The starting design is a 92-residue helical minibinder directed at the regulatory protein RecX of Haemophilus influenzae. All structures and binding effects described here are computed, not measured.

Target sequence: MSSLAFNYIVNLLSRREYSEFELRNKMQEKNFSEEEIDEALSRCQAKNWQSDRRFSENYLNSRVQKGYGVGRIRQELRQLKGVSSDIIDEVLMESEIDWYEMAENLLRKKFPNYNEQQTPKMKQKIWQYMLSHGFRSDEFADLIGQNQSEWD

Starting binder sequence: SVKETLKAVLKILKQQAKDWAKKNPEISRYFKRIRRRGKALADRASGSPEILRELVEILSEAVEAKTEEELKALAKKLLKLEKKEMRWAKSQ

The binder rests on RecX through helices 2 and 4. On helix 2, R33, R36, R37 and K39 form salt bridges with an acidic surface made up of target D98, E104 and D142, while R36, R37 and A40 lie against target Y100. On helix 4, K83, M86 and R87 gather around target M93, and K90 pairs with target D89. Each mutant is compared with the template, the best design so far, which is initially this one.

## Mutant 1: K83Q

Within the binder, changing K to Q at position 83 sharply decreases predicted affinity for the target. K83 lies against target M93 and hydrogen-bonds to the backbone of M93 and S95. With glutamine, the binder cannot be placed reliably. The shorter, neutral side chain may be a poor substitute for lysine's charged amino group, a good partner for backbone carbonyls.

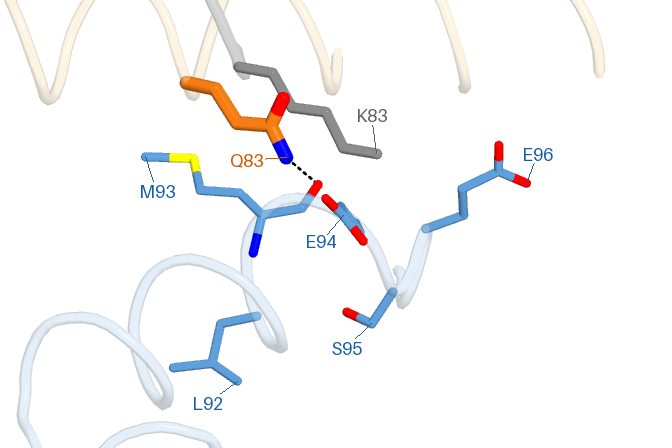
K83Q, with the old side chain in gray, the new one in orange and target residues L92 to E96 in blue. Each close-up shows one of several predicted models, with close polar atoms joined by dashes; the text counts only contacts that most of the models share.

## Mutant 2: R33P

With R to P at position 33, the binder's modelled hold on the target is much weaker. R33 contacts target E101 and forms a salt bridge with E104, whereas the mutant has no dependable binding position. Proline removes the charge and lacks a backbone NH, so it may also distort helix 2.

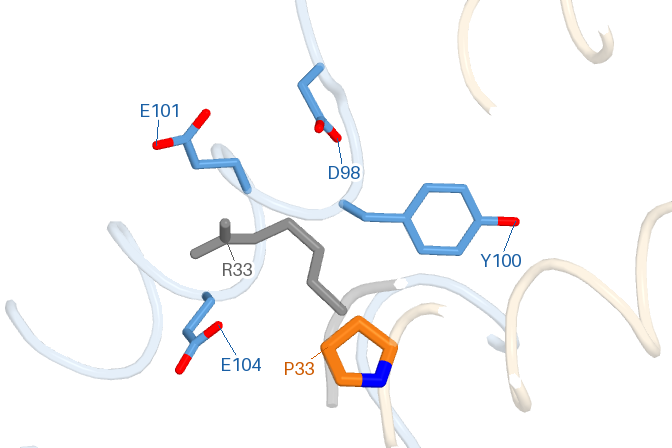
R33P beside target D98, Y100, E101 and E104.

## Mutant 3: R35E

The computed verdict on R to E at position 35 is reduced binding. R35 only grazes target D142 and W151, and glutamate makes no lasting contact. The binder shifts: its K32 meets target Q146, but R36 and K39 lose their salt bridges to target E104 and D142, and A40 leaves target D138. A negative charge near this acidic surface plausibly pushes the helix out of place.

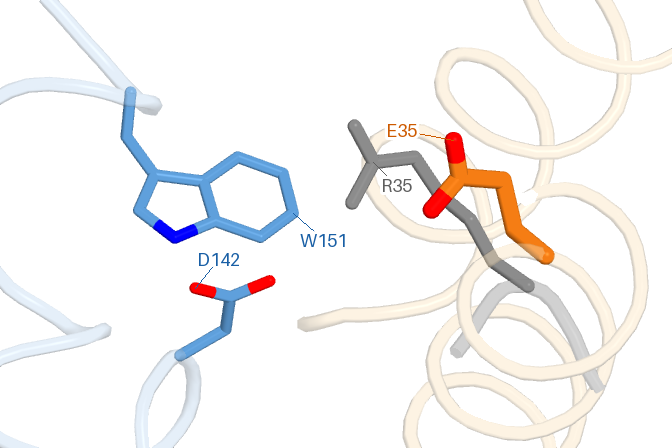
R35E with target D142 and W151.

## Mutant 4: R37T

The mutant with R to T at position 37 is expected to bind far worse. R37 pairs with target D98 and rests against Y100, and without it no trustworthy arrangement of the complex emerges. Threonine is short, uncharged and less suited to a helix, so it probably cannot replace these contacts.

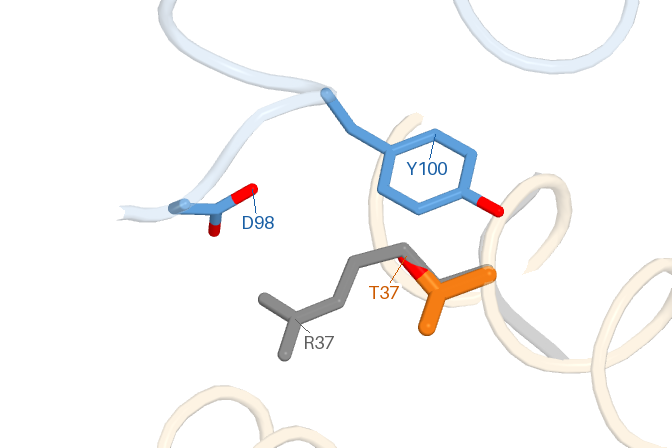
R37T next to target D98 and Y100.

## Mutant 5: R33K and R36K

With R to K at both positions 33 and 36, predicted binding goes down steeply. Both arginines pair with target E104, and R36 also lies against target Y100, D142 and L143. The lysines preserve the charge, yet the binder's placement becomes uncertain. Arginine's reach and broad hydrogen-bonding group may matter at one or both sites, but this mutant does not separate them.

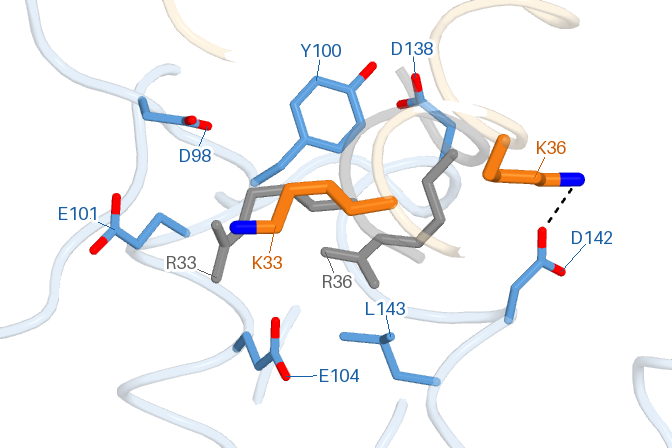
R33K and R36K among target D98, Y100, E101, E104, D138, D142 and L143.

## Mutant 6: R44K

For R to K at position 44, computed affinity relative to the template falls. Lysine stays near the like charge of target R136, as arginine does, and adds a salt bridge to target D138. However, binder A40 and R87 lose contact with target D138 and M93, respectively. These losses may outweigh the new charge pair.

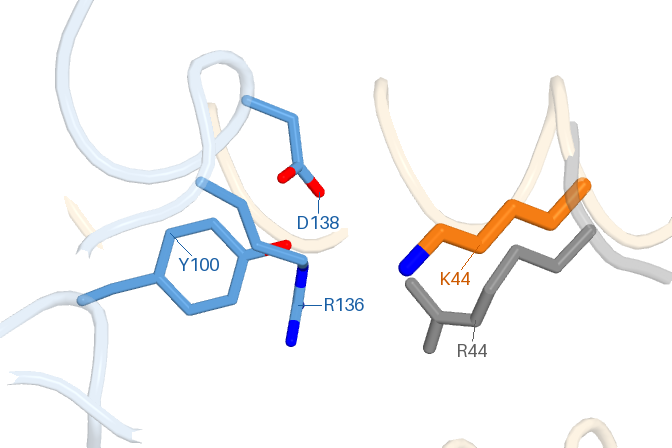
R44K with target Y100, R136 and D138.

## Mutant 7: K7A

Changing K to A at position 7 decreases the binder's predicted affinity. Neither side chain at this helix 1 site touches the target consistently, yet binder R36 and K39 lose their salt bridges to target E104 and D142. The effect appears indirect, and the local contacts do not explain it.

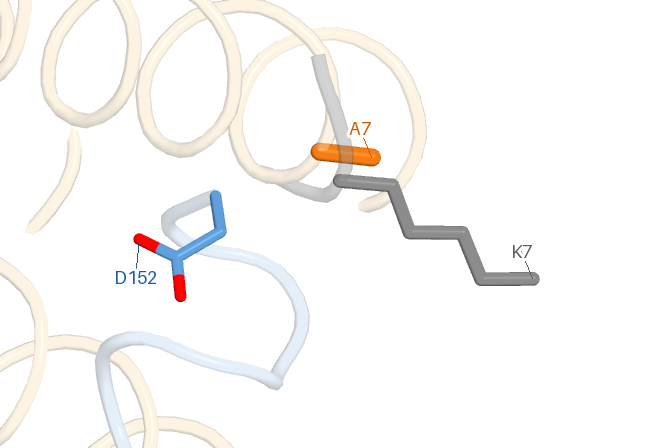
K7A shown with target D152.

## Mutant 8: M86E

In the mutant with M to E at position 86, the binder's modelled hold is essentially unchanged. Glutamate rests against target M93 as methionine does, suggesting that the side chain's carbon stem is enough for this contact. The template keeps methionine.

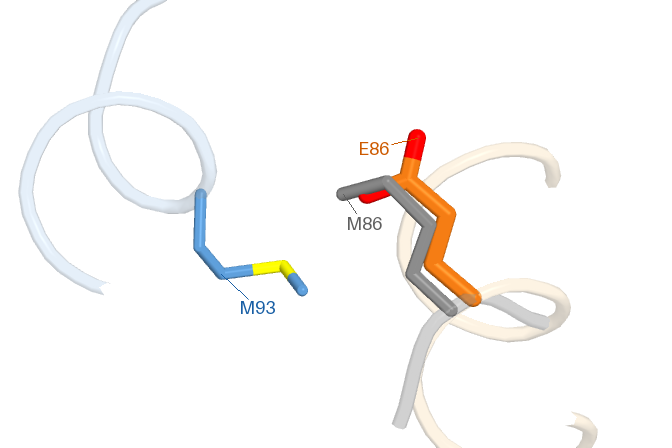
M86E beside target M93.

## Mutant 9: R29Y and R87N

For R to Y at position 29 together with R to N at position 87, the predicted verdict is reduced binding. Tyrosine removes a like charge near target R108 but hardly reaches that residue, and asparagine keeps little of arginine's contact with target M93. Binder M86 also leaves M93, and binder R33 loses its salt bridge to target E104. Lost contacts may outweigh any relief of repulsion, though neither mutation can be singled out.

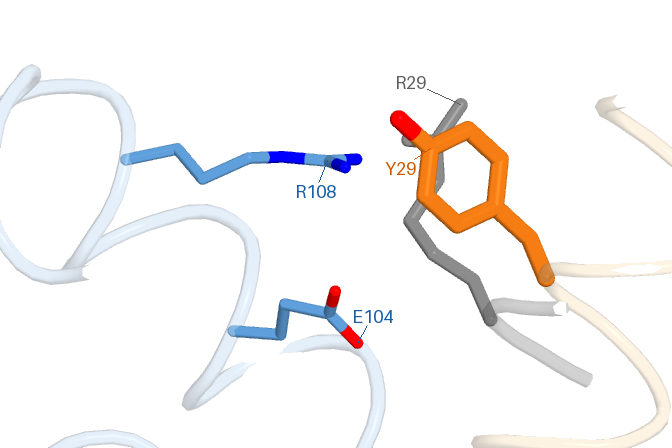
R29Y with target E104 and R108.

## Mutant 10: A75N

The mutant with A to N at position 75 is expected to bind better. Alanine makes no stable contact from this helix 4 site, whereas asparagine hydrogen-bonds to target D98. Binder K14 and K32 also gain contacts with target W151 and Q146, while binder K39 loses its salt bridge to target D142 and L79 leaves target E96. The amide, a natural donor to a carboxylate, plausibly contributes alongside these rearrangements. This mutant becomes the template.

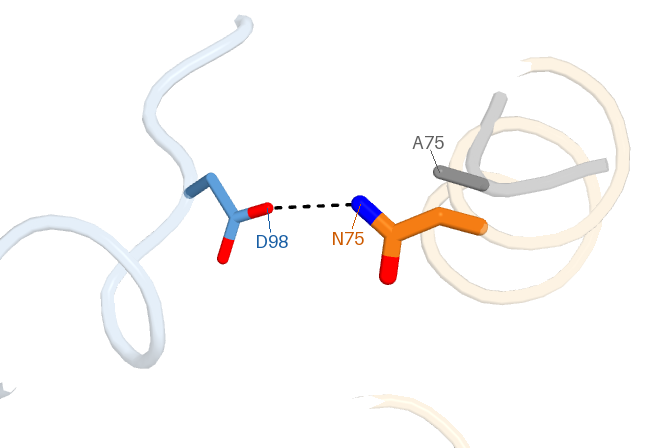
A75N next to target D98.

## Mutant 11: D43S

With D to S at position 43, predicted binding goes up. Aspartate has no persistent partner, but serine hydrogen-bonds to target W151. Binder K3, L6 and K7 now close around that tryptophan, while the recent contacts of binder K14 and K32 disappear. A small, neutral side chain may let the target's acidic tail settle against helices 1 and 2. D43S joins A75N in the template.

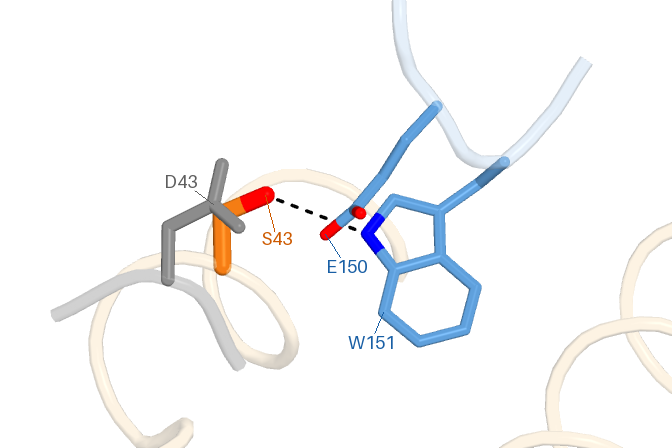
D43S with target E150 and W151.

## Mutant 12: L79M and R87L

For L to M at position 79 combined with R to L at position 87, computed affinity relative to the template rises. The partners stay the same: position 79 lies against target D98, and position 87 against target M93. Flexible methionine may fit more closely, and leucine may better suit the nonpolar M93, but the contacts do not reveal which matters. Both mutations are carried forward.

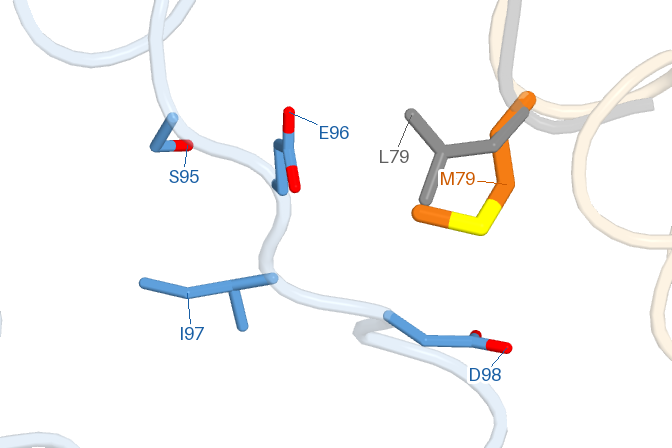
L79M beside target S95, E96, I97 and D98.

## Mutant 13: R33I

Within the binder, changing R to I at position 33 decreases predicted affinity. In this template, R33 forms salt bridges with target D98 and E104 and touches Y100 and E101. Isoleucine retains only the E101 contact, and binder R36 loses its hydrogen bond to the backbone of target E139. Binder R29 picks up target E104, apparently without making up for the missing charge.

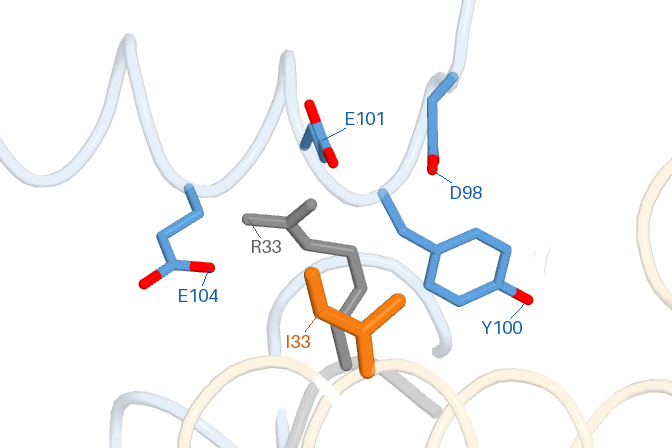
R33I among target D98, Y100, E101 and E104.

## Mutant 14: R33L and R36H

With R to L at position 33 and R to H at position 36, the binder's modelled hold is far weaker. Leucine touches only target E101. Histidine nestles among target Y100, E139, F140, D142 and L143 and hydrogen-bonds to the backbone of D138 and E139, but the salt bridges of both arginines are gone. Binder R29 gains target E104, and binder R44 and E82 reach target Y100. The added contacts seem unable to replace charge pairing at the center of the interface.

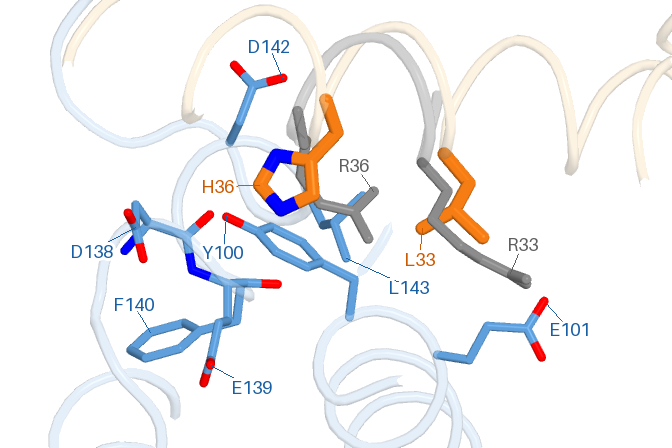
R33L and R36H with target Y100, E101, D138, E139, F140, D142 and L143.

## Mutant 15: L6I and R33K

The computed verdict on L to I at position 6 with R to K at position 33 is roughly unchanged binding. Isoleucine keeps leucine's contact with target W151. Lysine pairs with target D98 and E101 instead of D98 and E104, while binder R29 gains salt bridges to target E101 and E104. Binder R36 loses its backbone hydrogen bond to target E139. Retaining the charge may let the salt bridges rearrange at little cost, although the two mutations could offset each other. Neither is kept.

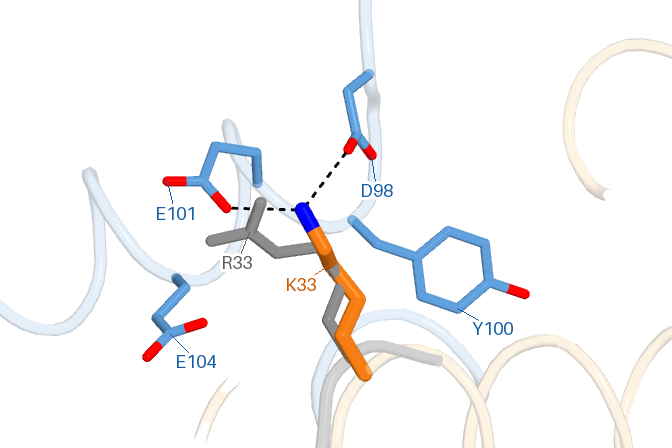
R33K beside target D98, Y100, E101 and E104.

## The final design

The best design is mutant 12, which carries D43S, A75N, L79M and R87L. It is predicted to bind far better than the starting design, and its interface is modelled with confidence.

Final binder sequence: SVKETLKAVLKILKQQAKDWAKKNPEISRYFKRIRRRGKALASRASGSPEILRELVEILSEAVEAKTEEELKALNKKLMKLEKKEMLWAKSQ

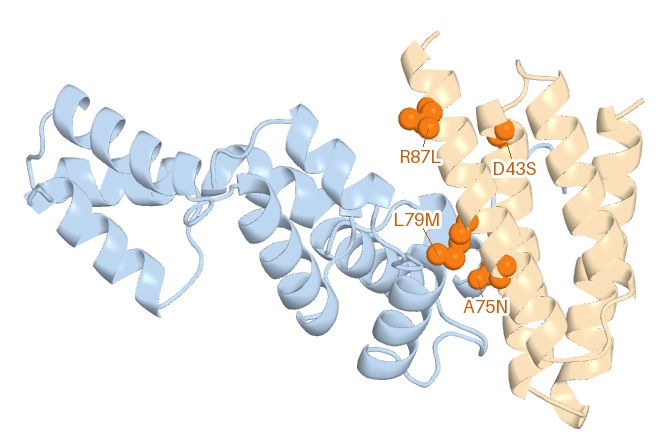
The final complex, with the target in pale blue, the binder in pale orange and side chains that differ from the start as orange spheres.

## What RecX wants from a binder

The predictions favor long, positive side chains on helix 2, with binder R33, R36 and R37 engaging target D98 and E104 around Y100, and binder R35 and K39 pairing with target D142 and D152. Lysine appears tolerable at position 33 in the final background, where R36 remains.

On helix 4, they favor lysine at 83 for the target backbone at M93 and S95, a neutral hydrogen-bond donor at 75 for target D98, and methionine at 79 together with leucine at 87. Position 86 accepts methionine or glutamate. Target W151 is best accommodated by a small polar residue at binder position 43, with binder K3, L6, K7 and L10 supplying nonpolar surface around it.

The predictions argue against proline or other uncharged residues at binder position 33, replacing R33 and R36 together, shorter neutral residues at 37 or 83, and a negative charge at 35. Binder K7 and R44 are also best retained, since even a peripheral or conservative mutation can cost contacts elsewhere.